# Tuning a minibinder against a DNA-binding helix-turn-helix protein

The chemical problem at this site is a mixed surface. The target, a DNA-binding helix-turn-helix protein, presents a strand with backbone groups available for hydrogen bonding, helices bearing nonpolar side chains, and scattered charges. A binder has to make up for the water it displaces from the polar groups while fitting the greasy ones.

Nothing here is measured; every structure and outcome is a computed prediction.

Target: MKLSDNIRYFRKLRNLSQDEIAKRLGYKSFTTIQKWETGMAEPPVGKLYELADILHVSIMDLLKDNLDAEEALTVSTNFYHYVPASVSAGALTTIDAINFMPTISIPDFMMGRYAGNKNILLMAVNGESMNNVIQNGSVIAILTNIELLDIHDGDIVVIKNGGDYTVKRFYNDKQHQEFVFKPDSSDMAFRDIIFSYENTDDLYLIGKVVMYNVTL

Starting 72-residue minibinder: MTREEFFRAVAEFEPRFYSVDLKESKEELDALFYGKDGKAKLQLIYNKKKNTLDKISKNGDKVLMRLVFPQD

Predicted complex (target, then binder):
Amino acid sequence: MKLSDNIRYFRKLRNLSQDEIAKRLGYKSFTTIQKWETGMAEPPVGKLYELADILHVSIMDLLKDNLDAEEALTVSTNFYHYVPASVSAGALTTIDAINFMPTISIPDFMMGRYAGNKNILLMAVNGESMNNVIQNGSVIAILTNIELLDIHDGDIVVIKNGGDYTVKRFYNDKQHQEFVFKPDSSDMAFRDIIFSYENTDDLYLIGKVVMYNVTL
Amino acid sequence: MTREEFFRAVAEFEPRFYSVDLKESKEELDALFYGKDGKAKLQLIYNKKKNTLDKISKNGDKVLMRLVFPQD
């Protein structure tokens, strides 16, 4: 059933007129409701909240069986490559190596705008270089297959460092013509990693962090 | 997280509860889930300033899950 059909169904179920609903929603005329029920117009998202309350139903009940709403209401998951703890840091030297990693299923709500993105790589952080922000053992989602021009100052990124992956904050120091990868850690032993614009041969960018969990 | 993305998160949890109360402010998106006894059981909060999604048990107000979306 479409959203229009569901509005009509539940309104009739509650024995409410279109005019009664219009008044409760702050409209002067029932014709707004009539247009919604015939599919000639769609309710604003904010009015869907109020309408669901008036009809004593969930937003899910209003949206199910609408083609767009049905797709939005179903619990959607996608598969993402995941780096197991057994995989050494050097294994991710190529895009092909990422495609050989196993996959796990993650509900779309946990990935936000990145749900279904084919360039997401999941891994657990192993280290303390970002421990003011991302705890050791936290799972991060990395948007891969991006270029340095796609990264803004302060973004959290994953780079290859001496055969190991490390998580750092990215800064483009245009004044000194350097890419600077800074720790954000209580451990003062962690150092900046710096590449001049002229010497980036050893810089390997895995991607930028777009989601991480917090253990509380 | 957009309003529509938050609604999809709410839709994941809504069938497990008797009712849900949805609120939006300048600072957050808030869904509070109730059992048949009229008591609050679970809350989802998206903080628009911190870009965090929290899942909160209303039994002791424990944060069960926090996700950060640093690119939002």
């Amino acid at each position: 059933m479409k959203l229009s059909d569901n509005i009509r169904y539940f309104r009739k179920l509650r024995n409410l007129s279109q005019d009664e609903i219009a008044k409760r929603l702050g409209y002067k005329s029932f014709t707004t409701i009539q247009k919604w029920e015939t599919g000639m117009a769609e309710p604003p998202v904010g009015k869907l909240y109020e309408l669901a309350d008036i009809l004593h139903v969930s937003i899910m009940d209003l949206l199910k069986d609408n083609l767009d709403a049905e797709e939005a209401l179903t619990v959607s998951t996608n598969f993402y490559h995941y780096v197991p703890a057994s995989v050494s840091a050097g294994a991710l030297t190529t895009i092909d190596a990422i495609n050989f990693m196993p996959t796990i299923s993650i509900p779309d709500f946990m990935m936000g705008r990145y749900a279904g993105n084919k360039n997401i790589l999941l891994m657990a952080v192993n280290g303390e270089s970002m421990n003011n922000v991302i705890q050791n053992g936290s799972v991060i989602a990395i948007l891969t297959n991006i270029e340095l021009l796609d990264i803004h100052d302060g973004d959290i990124v994953v780079i290859k460092n001496g055969g190991d992956y490390t998580v750092k904050r990215f800064y483009n120091d245009k004044q000194h013509q350097e890419f600077v990868f800074k720790p954000d850690s209580s451990d003062m032993a962690f150092r900046d990693i710096i590449f001049s614009y002229e010497n980036t041969d050893d810089l390997y960018l895995i991607g930028k962090v777009v989601m991480y969990n917090v253990t509380l | 997280m957009t309003r529509e993305e938050f609604f999809r998160a709410v839709a994941e949890f809504e069938p497990r509860f008797y009712s849900v109360d949805l609120k939006e402010s300048k600072e957050e998106l808030d869904a509070l889930f109730y059992g048949k006894d009229g008591k609050a059981k679970l809350q989802l909060i998206y903080n628009k300033k911190k870009n965090t999604l929290d899942k909160i048990s209303k039994n002791g107000d424990k944060v069960l899950m926090r996700l950060v979306f640093p690119q939002d």

Each edit is made on the best design so far, initially this starting sequence.

## Design 1: glutamate 5 to arginine

Glu5, in the binder's first helix, rests against target Arg113. The predicted verdict on arginine is strongly detrimental, so the starting design stays.

No reliable bound arrangement emerges. My inference is that replacing a negative charge with a positive one beside Arg113 causes repulsion.

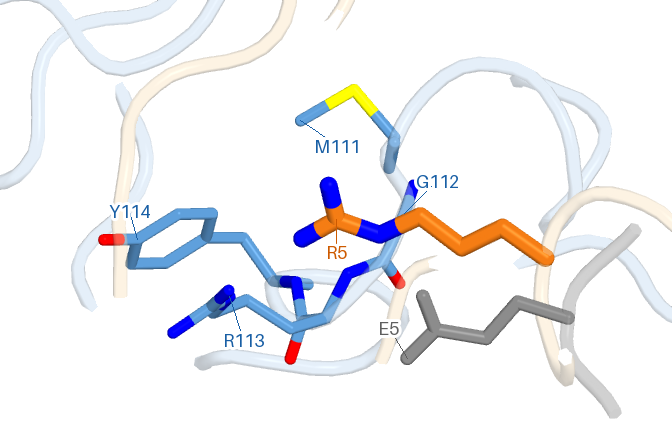
Glutamate 5 (gray) to arginine (orange), overlaid on the earlier pose, with target Met111, Gly112, Arg113 and Tyr114 in blue. Each close-up shows one of several predicted models, with close polar atoms joined by dashes; a bond that most other predictions lack is treated as absent in the text.

## Design 2: leucine 53 to serine

Leu53, in binder strand 4, touches target Phe109. With serine in place, predicted binding is far weaker, and the edit is dropped.

The model cannot place this binder with confidence. A small polar side chain probably leaves the aromatic ring poorly covered.

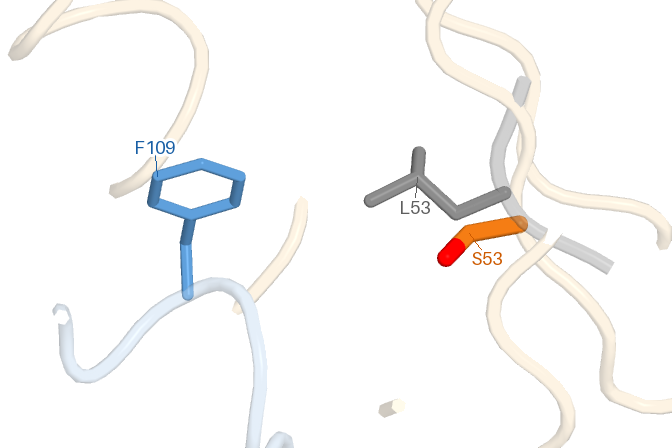
Leucine 53 to serine, overlaid on the earlier pose beside target Phe109.

## Design 3: arginine 16 to histidine

Arg16, in binder helix 1, has no consistent target contact. My read of the prediction for histidine is probably no real difference in affinity, so arginine stays.

His16 meets target Leu73 and Thr74 and hydrogen-bonds to the Thr74 backbone. The pose shifts: binder Glu12 gains hydrogen bonds to target Ser76, while binder Gln71 loses those to target Asp155 and Lys208. These changes may cancel.

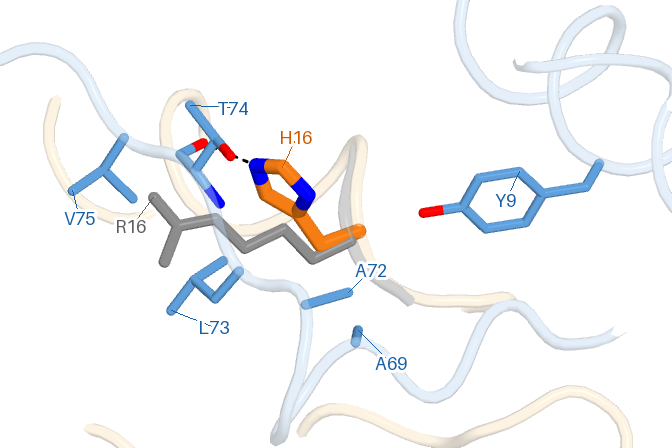
Arginine 16 to histidine in the new pose, near target Ala72, Leu73 and Thr74.

## Design 4: serine 57 to isoleucine

Ser57, in binder strand 4, makes no lasting contact with the target. In this model, isoleucine appears to leave the binder far better at binding, and it is carried forward.

Ile57 nestles against target Leu67 and Phe109. The binder repositions, with its Lys55 hydrogen-bonding to the Phe109 backbone and its Met65 reaching target Ile59, though some other contacts go. Burying more nonpolar surface is the likely benefit, perhaps helped by the shift.

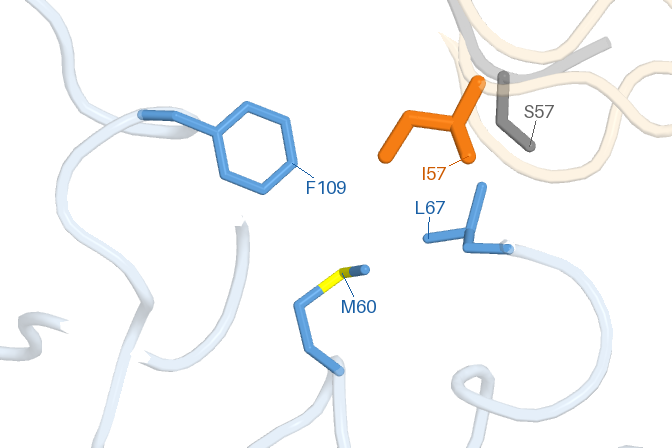
Serine 57 to isoleucine in the new pose, with target Met60, Leu67 and Phe109.

## Design 5: methionine 65 to lysine

Met65, in binder strand 5, sits among target Ile59, Leu63, Met110 and Asn213. The lysine variant is computed to be severely detrimental against the best design so far and is discarded.

There is no trustworthy pose to inspect. Lysine is similarly long and flexible, but burying its charge in this largely greasy pocket is probably costly.

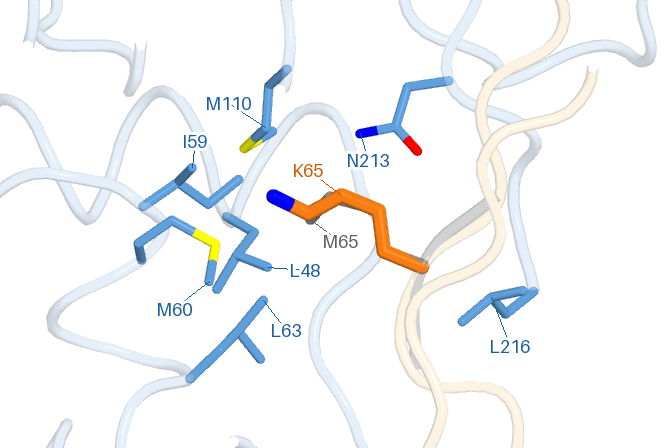
Methionine 65 to lysine, overlaid on the earlier pose among target Ile59, Leu63, Met110 and Asn213.

## Design 6: proline 70 to leucine

Pro70, in binder strand 5, lies against target Val210 and Tyr212. With leucine there, modelled binding is stronger, making this the best design so far.

Leu70 contacts target Val209 and Val210 and forms a backbone hydrogen bond with Val210. Proline lacks an amide hydrogen, so replacing it plausibly extends the pairing between the two strands.

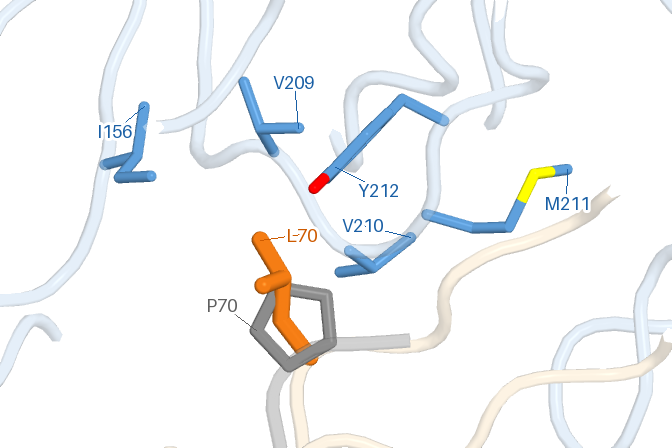
Proline 70 to leucine, beside target Val209, Val210 and Tyr212.

## Design 7: arginine 16 to histidine

In the best design so far, binder Arg16 now touches target Ala72 and hydrogen-bonds to its backbone. I read the histidine prediction as a probable loss in affinity, so it is not kept.

His16 only grazes target Glu71 and Ala72, and binder Ile57 loses target Phe109. The edit that was neutral in design 3 probably costs something here because arginine now has a contact that the shorter histidine cannot reproduce.

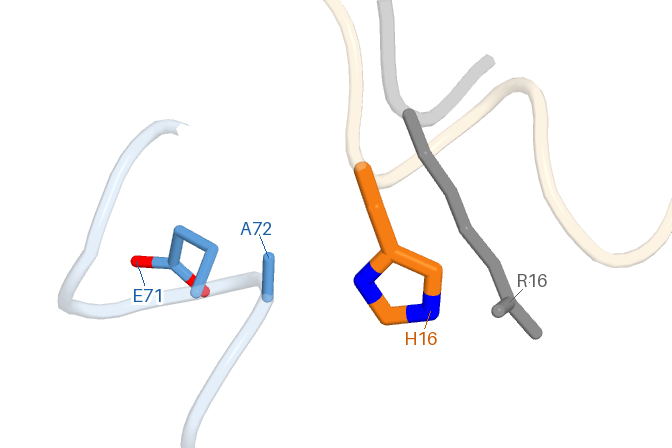
Arginine 16 to histidine, with target Glu71 and Ala72.

## Design 8: arginine 66 to tyrosine

Arg66, in binder strand 5, leans on target Val214 and pairs with its backbone. Tyrosine appears to make the modelled binder worse at binding, and arginine is retained.

Tyr66 keeps both interactions, so local contacts don't explain the loss. Elsewhere some contacts form and others break, including the hydrogen bond from binder Asn59 to target Asp65.

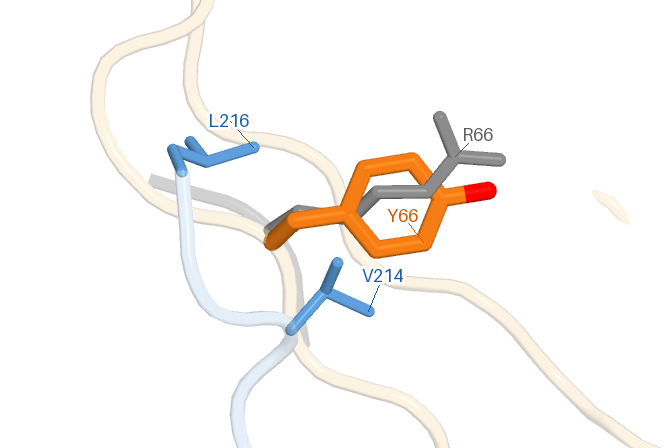
Arginine 66 to tyrosine, near target Val214 and Leu216.

## Design 9: glycine 35 to lysine

Gly35, in a binder loop, just brushes target Asp68. The computed verdict on lysine is inconsequential, and glycine stays.

Lys35 finds no stable partner despite the nearby carboxylate, presumably remaining in solvent.

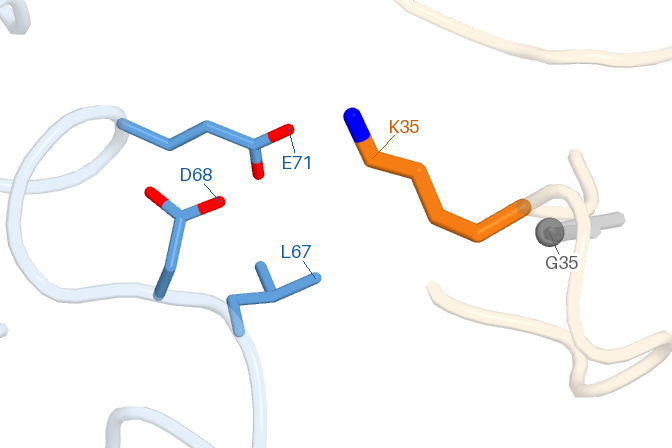
Glycine 35 to lysine, with target Leu67, Asp68 and Glu71.

## Design 10: proline 15 to lysine

Pro15, in binder helix 1, lies away from the target. With lysine substituted, expected binding is about the same as for the best design so far, which stands.

Lys15 doesn't engage the target either, which likely explains the indifference. Binder Leu64 picks up target Asn66 without evident benefit.

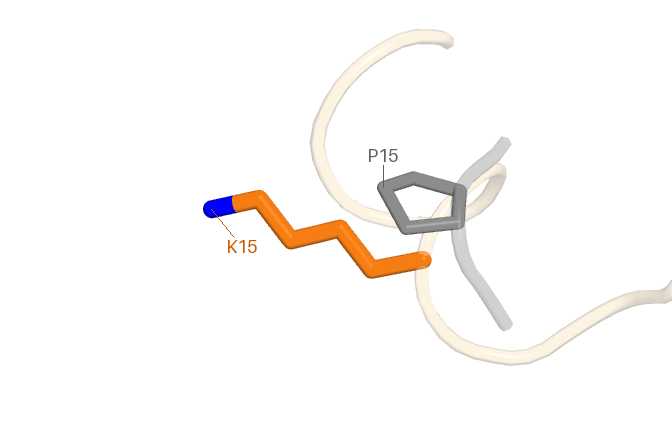
Proline 15 to lysine, with no target residue close enough to draw.

## Design 11: phenylalanine 13 to leucine

Phe13, in binder helix 1, bridges target Leu73 and Phe109. My read on leucine is a probable drop in predicted affinity, so phenylalanine remains.

Leu13 keeps Phe109 but loses Leu73, and neighbouring contacts rearrange. Spanning both target residues seems to take the reach of the larger ring.

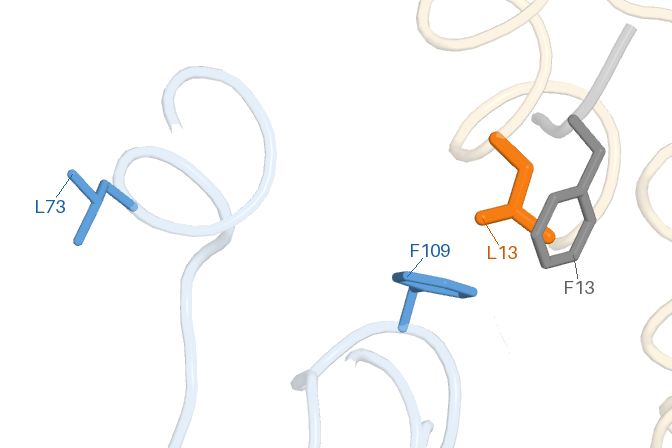
Phenylalanine 13 to leucine, with target Leu73 and Phe109.

## Design 12: leucine 67 to glutamate

The binder's Leu67, in strand 5, fits against target Met110, Met211 and Asn213. In the model, glutamate leaves the binder far worse at binding and is rejected.

The prediction settles on no dependable complex. As at binder position 65, the likely trouble is stripping water from a charge among nonpolar side chains.

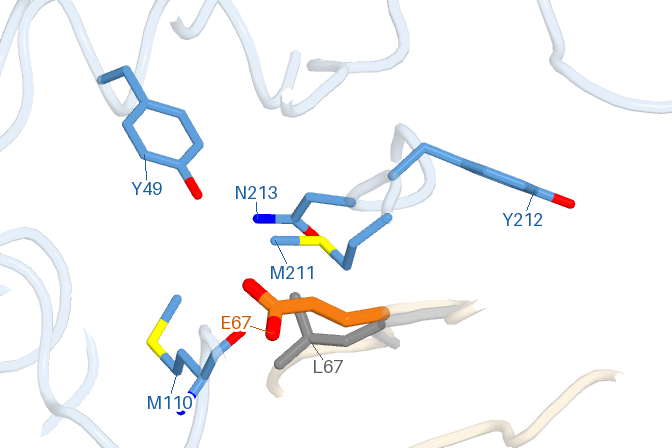
Leucine 67 to glutamate, overlaid on the earlier pose near target Met110, Met211 and Asn213.

## Design 13: lysine 62 to glycine

Lys62, in binder strand 5, forms a salt bridge with target Glu42. The glycine variant comes out as inconsequential in the prediction and is not adopted.

Gly62 has no regular target contact. The lost bridge is probably worth little, as is common when water competes for both charges.

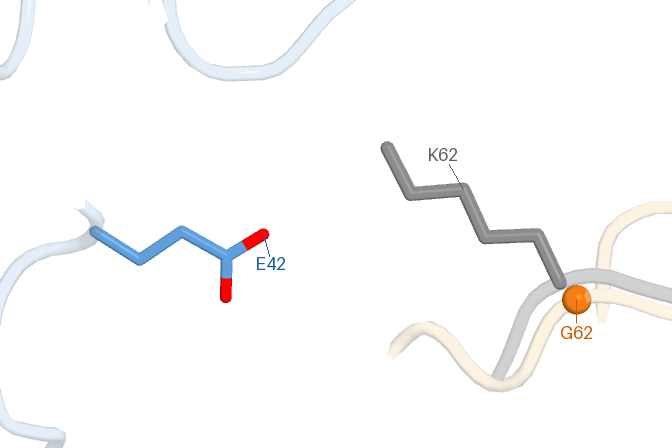
Lysine 62 to glycine, beside target Glu42.

## Design 14: aspartate 37 to asparagine

Asp37, in a binder loop, has no persistent target partner. With asparagine in place, predicted binding is far weaker, so aspartate stays.

Asn37 has no partner either, and direct contacts don't explain the result. Binder Arg16, Asn59 and Met65 lose their respective contacts with target Ala72, Asp65 and Leu63 while others form, suggesting an indirect effect.

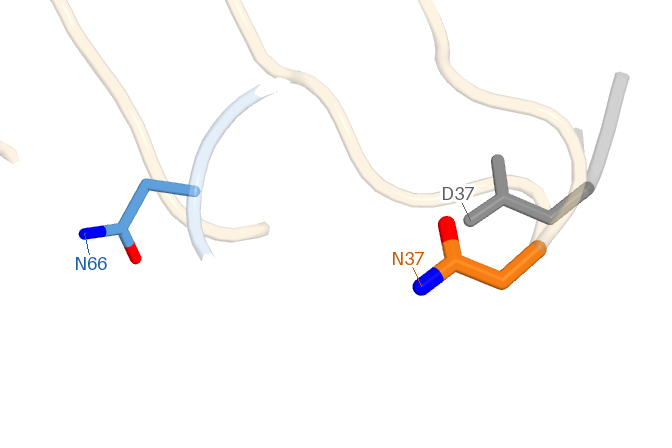
Aspartate 37 to asparagine, near target Asn66.

## Design 15: aspartate 37 to leucine

The same unengaged binder Asp37 now becomes nonpolar. I take the prediction for leucine as a probable loss in affinity, though smaller than with asparagine, and the edit is set aside.

Leu37 touches target Asp68, while binder Phe13 loses target Leu73. Both replacements remove a carboxylate, so aspartate may support the loop's shape or the binder's charge balance, but that is conjecture.

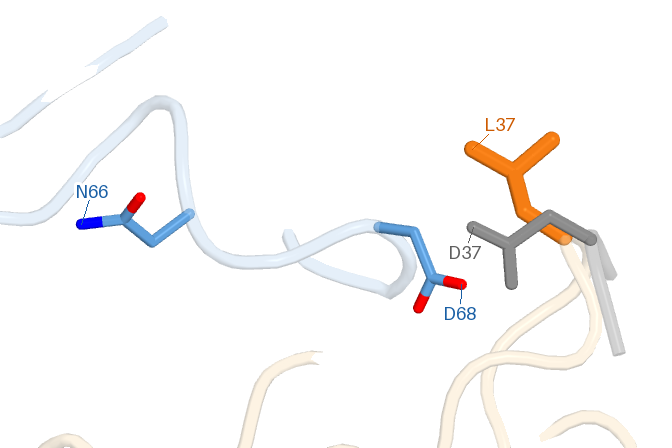
Aspartate 37 to leucine, with target Asn66 and Asp68.

## Design 16: valine 68 to alanine

Val68, in binder strand 5, presses against target Tyr212 and pairs with its backbone. Alanine appears to leave the modelled binder much worse at binding, so valine is kept.

Ala68 preserves both contacts, which leaves the size of the loss partly unexplained. Valine covers more surface and favors strand geometry more than alanine does, so the edit may loosen this segment.

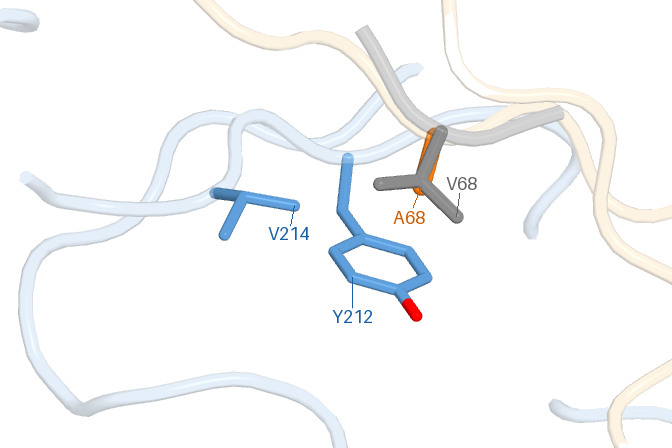
Valine 68 to alanine, beside target Tyr212 and Val214.

## What this target wants from a binder

The best design overall combines serine 57 to isoleucine with proline 70 to leucine and is predicted to bind far better than the start.

Final sequence: MTREEFFRAVAEFEPRFYSVDLKESKEELDALFYGKDGKAKLQLIYNKKKNTLDKIIKNGDKVLMRLVFLQD

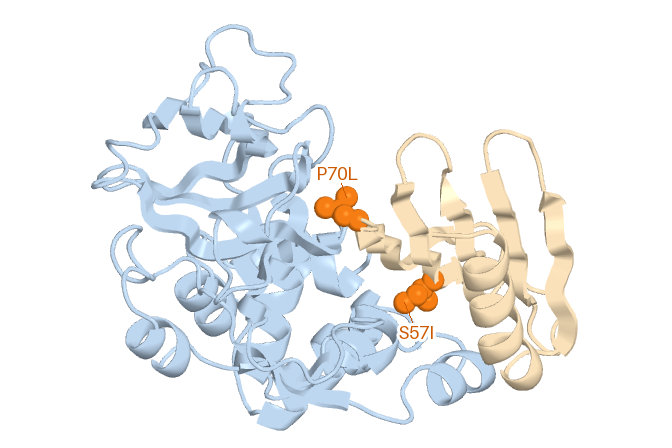
The final complex, with the target pale blue, the binder pale orange, and the changed side chains, Ile57 and Leu70, as orange spheres.

The predictions favor a binder strand whose positions 66, 68 and 70 pair with the backbone of target Val214, Tyr212 and Val210. Along it, they prefer arginine to tyrosine at 66, valine to alanine at 68, and leucine to proline at 70.

They also favor substantial nonpolar side chains around target Phe109, Met110 and Met211: aromatic Phe13, branched Leu53 and Ile57, and uncharged Met65 and Leu67 on the binder. Among its polar residues, Arg16 is preferred once it reaches target Ala72, and Asp37 is preferred for unclear reasons. Binder positions 15, 35 and 62 tolerate the edits tried.

The main things the predictions disfavor are charges in the greasy core, smaller side chains at its nonpolar contacts, and a positive residue at binder position 5 facing target Arg113.